# Reading a minibinder interface on a Thauera pterin dehydratase, mutation by mutation

The target is a putative pterin-4-alpha-carbinolamine dehydratase from Thauera, shown here as one chain: MDSEAVATPGTPVVALTEDEIRRELAGVPAWQREGDRLVREFAFANFDRTMAFVNAVAWVAHAEDHHPDLLVSYARCRVEYSTHDCNGLSQRDFNCARQLDQLYARRA

The binder is an 88-residue minibinder, and this is the starting design: GEEMRIRLGPERPEITEEMKRDFLKIIEAMKSGEADAAELKKMYEEELNKHLSPGIIKELFAGRPIEEISEEQLRANLELLEDILNNQ

Predicted structure:
């Protein structure tokens, strides 16, 4: 990943303060903070819906240039956001989480 | 089998205005009912190949061939993509 991460086209991001994280978490009540990670598990009726959501998460990662880790099973998708550059959580983590919540609420 | 860990790569193209227009045309065809599932899948695959590398497409589908996705997944993919593109 960072071996010979030569030019870094992405900009460094600033870690949110504890107060900022607290405020952002209020906007995503289904997400939990686990250390430096923001985590939510989504549930679906079947595998087709699960995989459609996984596809959507990949598109959001494209749009936001911010990529989560996923753990996918038949009817569940656990999404884990973090910002390694700042050793914590950044605005990007919460922007992405909100987008996933909106997608899930409309289509789940 | 049913459990997998997916790590999305950091080197992905930005969503361009051309990509938005091309994918929204497919979504419009879906909503109008003028295109059946086979036609929508062909249009979808063509636009994916036009705008994205084979590696990125493989990641989007978690290694499954596009030909194997069901009509239910295809329509859900497009519905969610519409929401994403309209938020851009």
């Amino acid at each position: 990943m960072d071996s010979e991460a030569v030019a870094t086209p992405g900009t460094p991001v600033v870690a949110l303060t504890e107060d900022e994280i607290r405020r952002e978490l209020a906007g995503v009540p289904a997400w939990q903070r686990e250390g430096d990670r923001l985590v939510r598990e989504f549930a679906f009726a079947n595998f087709d819906r699960t995989m459609a959501f996984v596809n959507a998460v990949a598109w959001v990662a494209h749009a936001e240039d911010h990529h989560p880790d996923l753990l996918v099973s038949y009817a569940r998708c656990r999404v884990e956001y973090s910002t390694h550059d700042c050793n914590g959580l950044s605005q990007r983590d919460f922007n992405c989480a909100r987008q996933l919540d909106q997608l899930y609420a409309r289509r789940a | 089998g049913e459990e997998m860990r997916i790590r999305l790569g950091p080197e992905r193209p930005e969503i361009t205005e051309e990509m938005k227009r091309d994918f929204l045309k497919i979504i419009e065809a879906m909503k109008s009912g003028e295109a059946d599932a086979a036609e929508l899948k062909k249009m979808y695959e063509e636009e994916l190949n036009k705008h994205l590398s084979p590696g990125i497409i493989k990641e989007l589908f978690a290694g499954r061939p596009i030909e194997e996705i069901s009509e239910e997944q295809l329509r859900a993919n497009l519905e969610l993509l519409e929401d994403i593109l309209n938020n851009q």

The site on the target has three parts. One long helix supplies most of it, from F47 to E64, with W59 as its largest aromatic side chain. Beside it lie the loop residues H67 and P68, which lead into a strand running from D69 to S73. A second helix adds Q102, L103, R106 and R107.

The starting binder meets this surface with four segments. Strand 1 pairs with the target's strand, M4 opposite V72 and I6 opposite L70. The loop after it, from R7 to I15, crosses H67, P68 and H62. Helix 3 brings L60 to N55, A58 and W59, and helix 4 lies along both target helices.

The structures are computer models, and every gain, loss or tie below is likewise a calculated estimate, not a measurement. Whether any of these designs binds in reality is unknown. Each variant is compared with the incumbent, meaning the best design so far.

## Helix 4 along the two target helices

The first variant is L81F, and it ranks worse than the incumbent. L81 sits in helix 4 with its side chain against the target's W59. F81 still reaches W59, but the binder's F23 loses its own contact with that residue, and I15 and M4 each lose a contact too. A likely reason is size: the larger ring crowds its neighbours around W59. The starting design stays the incumbent.

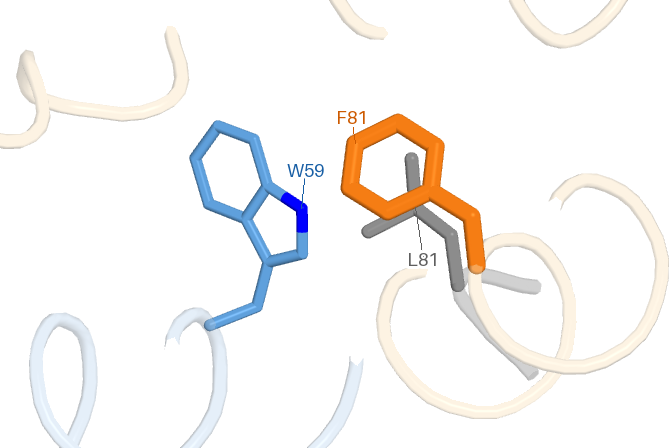
Close-up of L81F, with the old side chain in gray, the new one in orange and the target's W59 in blue. The close-ups each come from a single predicted structure, whose polar contacts are dashed; only those that persist from model to model count as bonds in the text.

E72H, at the start of helix 4, also ranks worse. E72 forms a salt bridge with the target's R49 and an H-bond to N46, though it also sits near the like-charged D48. H72 loses both bonds and keeps only a marginal contact with D48. The loss of a negative charge facing R49 probably matters most. The incumbent is unchanged.

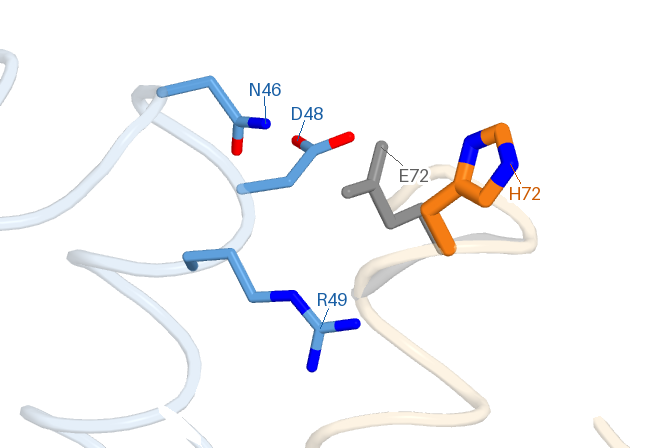
Close-up of E72H beside the target's N46, D48 and R49.

With I84V, near the end of helix 4, the ranking hardly moves: variant and incumbent are about equal. I84 touches A56, W59, V60 and L103 on the target. V84 gives up A56 and keeps the other three. Both side chains are apolar and branched, so the smaller one plausibly does nearly the same job. The mutation is not carried forward.

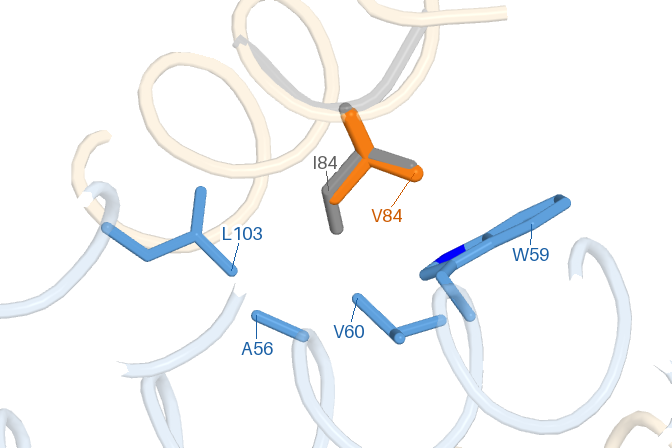
Close-up of I84V, with the target's A56, W59, V60 and L103.

N87K, one residue from the binder's C-terminus, comes out level as well. N87 has no lasting contact with the target, whereas K87 forms an H-bond to Q102. Elsewhere, M4 loses its side-chain packing against V72. The new bond may add little because it lies at the edge of the interface. The incumbent remains the starting design.

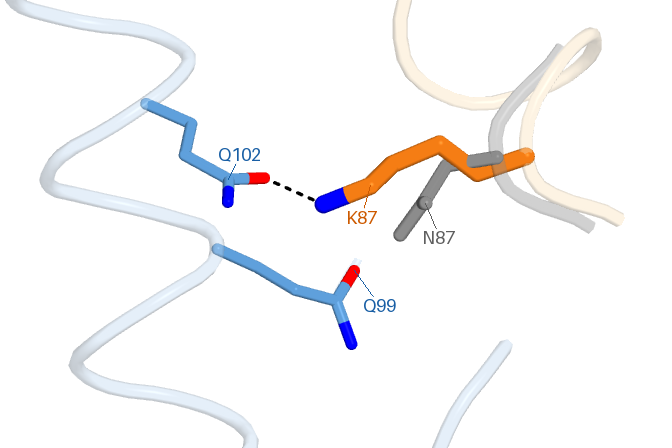
Close-up of N87K, with the target's Q99 and Q102.

## The loop after strand 1, and back to helix 4

L8F ranks better than the incumbent. Position 8 is in the loop just after strand 1, where L8 packs against the target's A58, H67 and P68. F8 keeps all three and adds L70. The broad, apolar ring presumably covers more of this patch of histidine, proline and aliphatic side chains. L8F becomes the new incumbent, and the next variants are built on it.

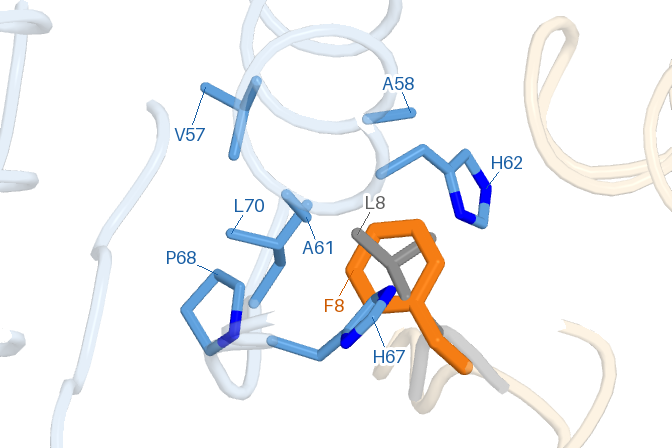
Close-up of L8F, with the target's V57, A58, A61, H62, H67, P68 and L70.

L81G returns to helix 4 and ranks far worse. Glycine has no side chain, so the contact between position 81 and the target's W59 disappears. F23 and I84 also lose their contacts with W59, while D83 gains one with R107. The simplest inference is that an apolar side chain is needed to fill the space beside the tryptophan. The incumbent keeps L81.

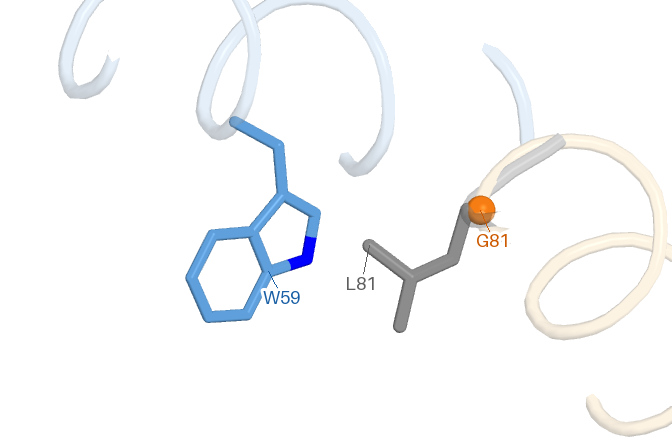
Close-up of L81G, with the target's W59.

At position 8 again, F8I ranks worse. I8 still touches A58, H67 and P68 and picks up V57 and A61, but it loses L70. The number of neighbours therefore doesn't explain the result. What isoleucine lacks is the flat aromatic ring, which may suit the histidine and proline here. F8 stays in the incumbent.

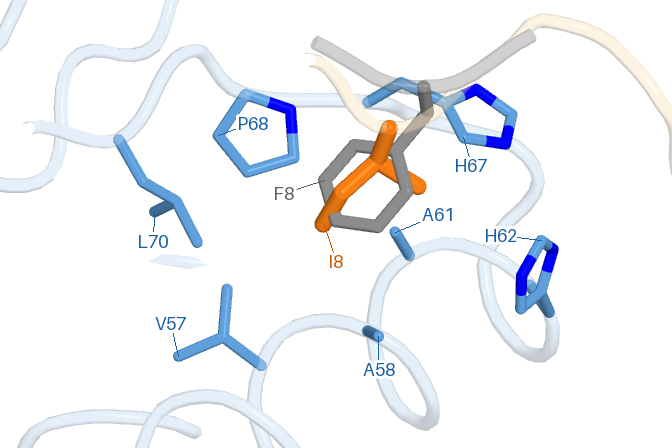
Close-up of F8I, with the target's V57, A58, A61, H62, H67, P68 and L70.

S70N makes no real difference to the ranking. S70 lies in the loop just before helix 4 and forms an H-bond to the target's D48. N70 forms an H-bond to the same residue. Both side chains are small and polar, which fits the tie. The incumbent goes on with S70.

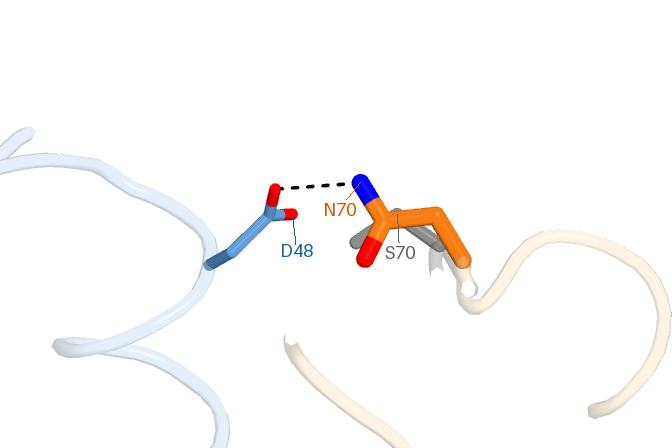
Close-up of S70N, with the target's D48.

## Helix 3 beside N55, A58 and W59

F61Y ranks far worse, even though it adds only a hydroxyl group. F61, in helix 3, lies at the margin of the interface, just within reach of the target's M51 and N55. Y61 packs more firmly on N55, while D83 in helix 4 loses its packing on R106. These contacts don't account for so large a drop. The added polar group may fit poorly where F61 sits, but that is only a guess. The incumbent keeps F61.

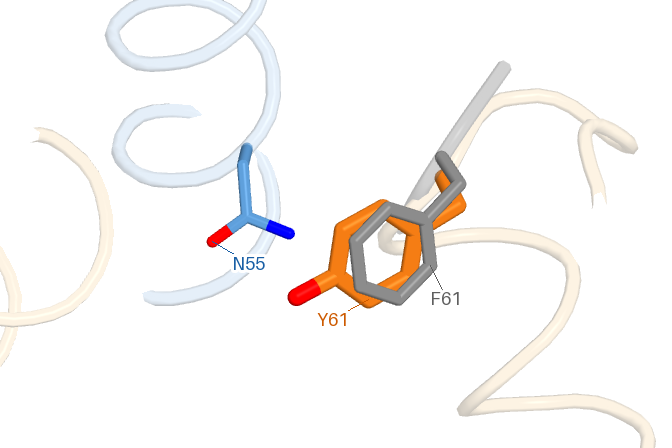
Close-up of F61Y, with the target's N55.

L60K, one position earlier in helix 3, ranks worse. L60 packs on the target's A58 and W59, and its backbone forms an H-bond to N55. K60 keeps all of this and adds an H-bond to H62, so the contact list alone would suggest a gain. The likely cost is placing a positive charge in a largely apolar spot. L60 is retained.

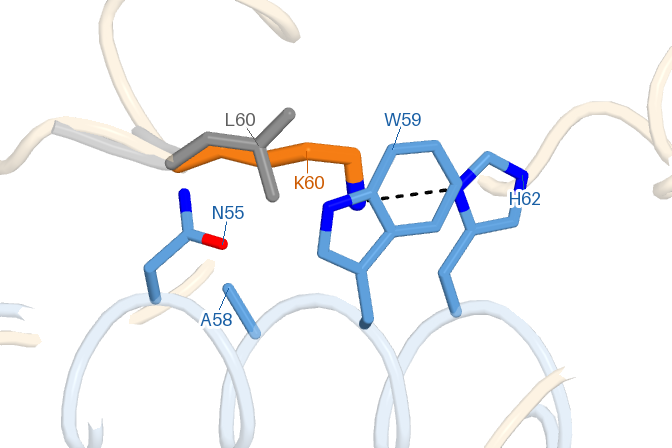
Close-up of L60K, with the target's N55, A58, W59 and H62.

## Between the loop and helix 4

E11G, in the loop after strand 1, ranks about the same as the incumbent. E11 lies only at the fringe of the target's H62, and G11 is just as peripheral, near H62, D65 and H67. A side chain that does so little at the interface can plausibly be removed at little cost. The incumbent still carries E11.

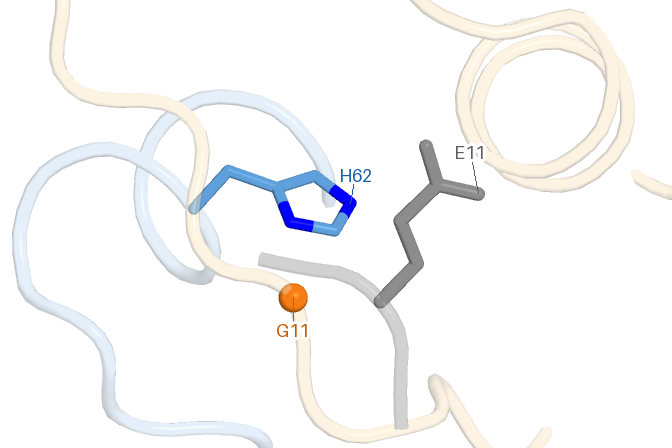
Close-up of E11G, with the target's H62.

Q73F, in the first turn of helix 4, ranks far worse. Q73 packs on the target's D48, M51 and A52. F73 keeps the last two but loses D48, and nearby N77 and L80 lose contacts with A52 and R107 respectively. A bulky apolar ring probably disturbs these neighbours and suits the charged D48 less well than a polar amide does. Q73 stays.

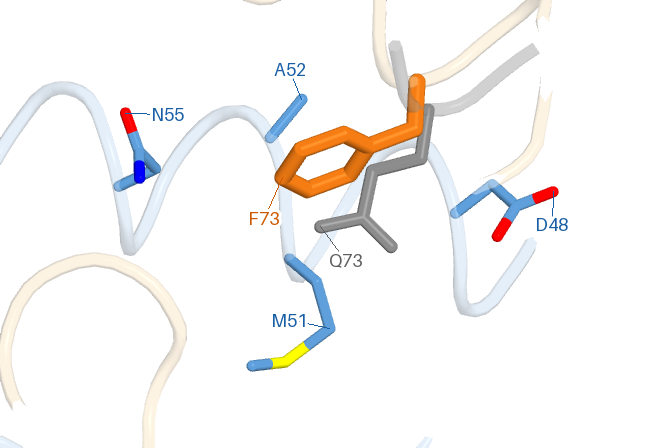
Close-up of Q73F, with the target's D48, M51, A52 and N55.

F8K ranks far worse, and here the whole pose shifts. K8 has no lasting contact with the target. The backbone pairing of M4 with V72 and of I6 with L70 is lost as well, while Y44, Q73 and A76 pick up scattered new contacts. A charged side chain is a poor replacement for an aromatic one on an apolar patch, which may be why the strand lets go. The incumbent is unchanged.

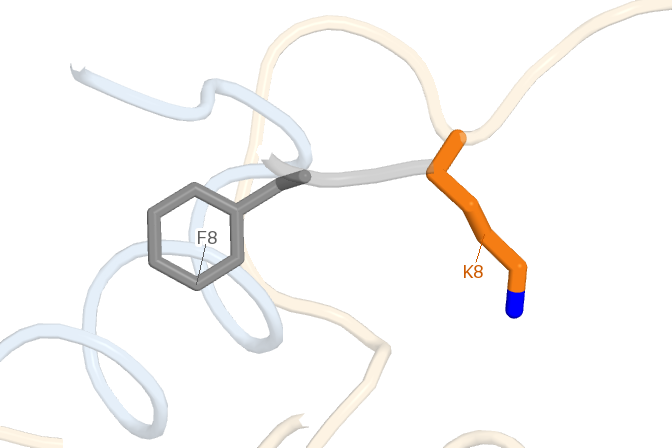
Close-up of F8K, with the old binder laid onto the new pose and no target residue near enough to be drawn.

F8M also ranks far worse, which is harder to read. M8 keeps every contact F8 has, with A58, H67, P68 and L70, and adds V57, while M4 gains M51. The contacts offer no explanation. Methionine is apolar but flexible and not aromatic, so the missing ring is again the plainest suspect. The incumbent holds on to F8.

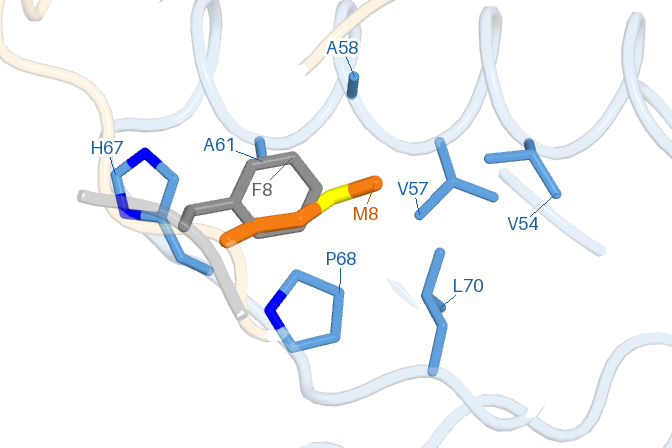
Close-up of F8M, with the target's V54, V57, A58, A61, H67, P68 and L70.

## Shorter side chains in helix 3, helix 4 and the loop

L60V ranks worse than the incumbent. V60 packs on the target's N55 and A58 but no longer on W59, and the backbone H-bond to N55 is gone. The shorter side chain probably falls short of the tryptophan. L60 remains in place.

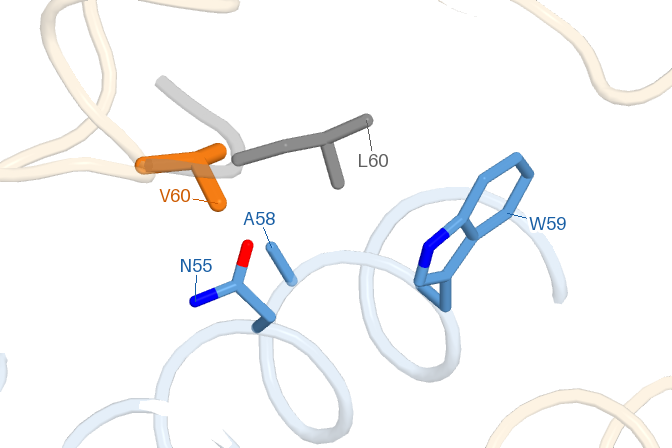
Close-up of L60V, with the target's N55, A58 and W59.

L80V, in the middle of helix 4, ranks far worse. L80 sits between the two target helices, touching A52 and A56 on one and L103 and R107 on the other. V80 keeps only A56 and L103. Around it, Q73 loses D48, N77 loses A52 and I84 loses L103. Valine is apolar too, so the lost length is the probable problem. The incumbent keeps L80.

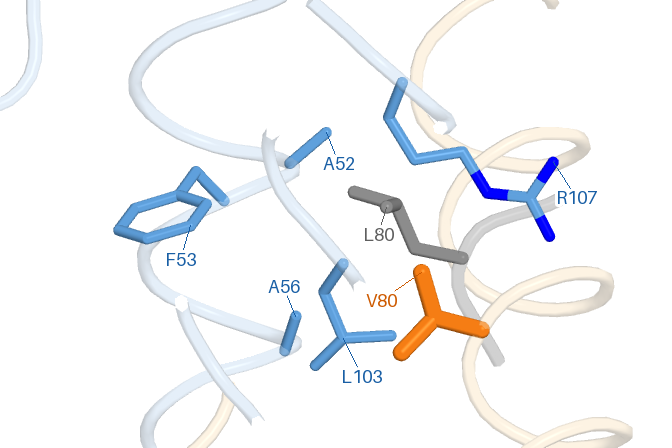
Close-up of L80V, with the target's A52, F53, A56, L103 and R107.

F8A is another variant that ranks far worse. A8 still touches P68 and L70, and its backbone forms an H-bond with P68, but contact with A58 and H67 is lost. R12 loses its packing on H67 too. Alanine is probably just too small to cover this patch. F8 stays.

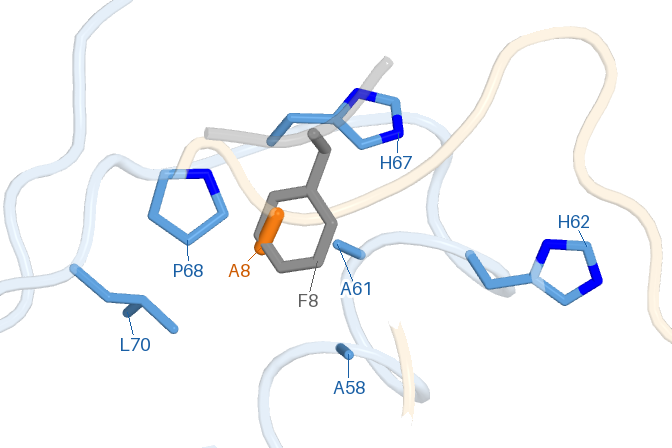
Close-up of F8A, with the target's A58, A61, H62, H67, P68 and L70.

P13L ranks better than the incumbent. P13, further along the same loop, packs only on the target's H62. L13 packs on both H62 and W59, and its backbone pairs with H62 through an H-bond. The backbones of E11 and G9 gain H-bonds to H62 and H67. In exchange, I15 loses W59, and F8 trades H67 for V57. Proline has no backbone N–H to offer, so replacing it may free the loop to bond more fully. P13L joins L8F in the new incumbent.

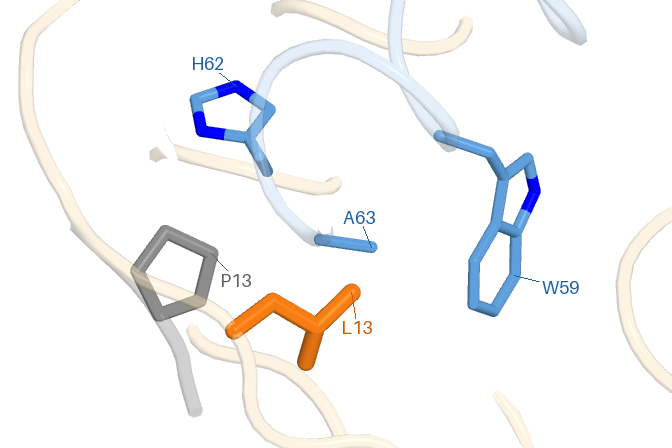
Close-up of P13L, with the target's W59, H62 and A63.

## The first turn of helix 4

Q73W ranks far worse than this incumbent. W73 keeps D48, M51 and A52 and adds N55, so position 73 itself loses nothing. Its surroundings change: N77 swaps its packing on A52 for an H-bond to N55, and F8 loses P68. The bulk of the indole probably disturbs the fit around it. The incumbent stands.

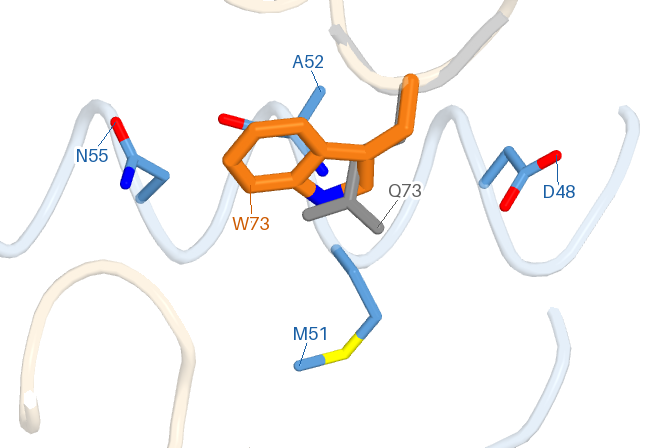
Close-up of Q73W, with the target's D48, M51, A52 and N55.

The best design overall is therefore the start plus L8F and P13L, and it ranks far better than the starting design: GEEMRIRFGPERLEITEEMKRDFLKIIEAMKSGEADAAELKKMYEEELNKHLSPGIIKELFAGRPIEEISEEQLRANLELLEDILNNQ

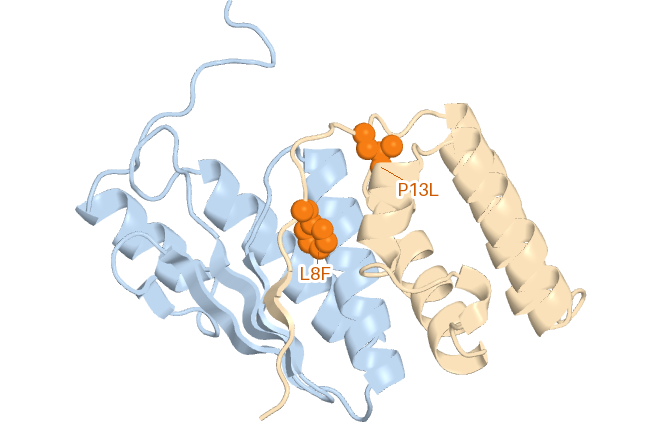
The whole final complex, with the target in pale blue, the binder in pale orange and the side chains that differ from the start as orange spheres.

## What this target wants from a binder

The predictions favor an aromatic, apolar side chain at binder position 8, over the target's A58, P68 and L70. Phenylalanine ranks above leucine, isoleucine, methionine, alanine and lysine there, and lysine also costs the strand pairing in the model. The contacts don't fully explain why, since methionine touches at least as much.

Around the target's W59, leucine is the favored size. At position 81, phenylalanine ranks worse and glycine far worse. At position 60, both valine and lysine rank worse, so length and an apolar character both seem to count. Position 80, between the target's two helices, also favors leucine over valine, by a large margin.

At position 13, leucine is predicted to be better than proline. Several backbone bonds and side-chain contacts change together there, so its extra packing can't be separated from the freer loop.

Polar contacts matter near the start of helix 4. Glutamate at 72 suits the target's R49, and histidine is a poor substitute. Glutamine at 73 is favored over both large aromatics, phenylalanine and tryptophan. Position 61 is best left as phenylalanine, though the reason tyrosine does so badly is unclear.

Other positions look tolerant of the one change tried at each: I84 to valine, N87 to lysine, S70 to asparagine and E11 to glycine. The main things to avoid are charge or lost size on the apolar patches, and extra bulk where helix 4 already fits closely.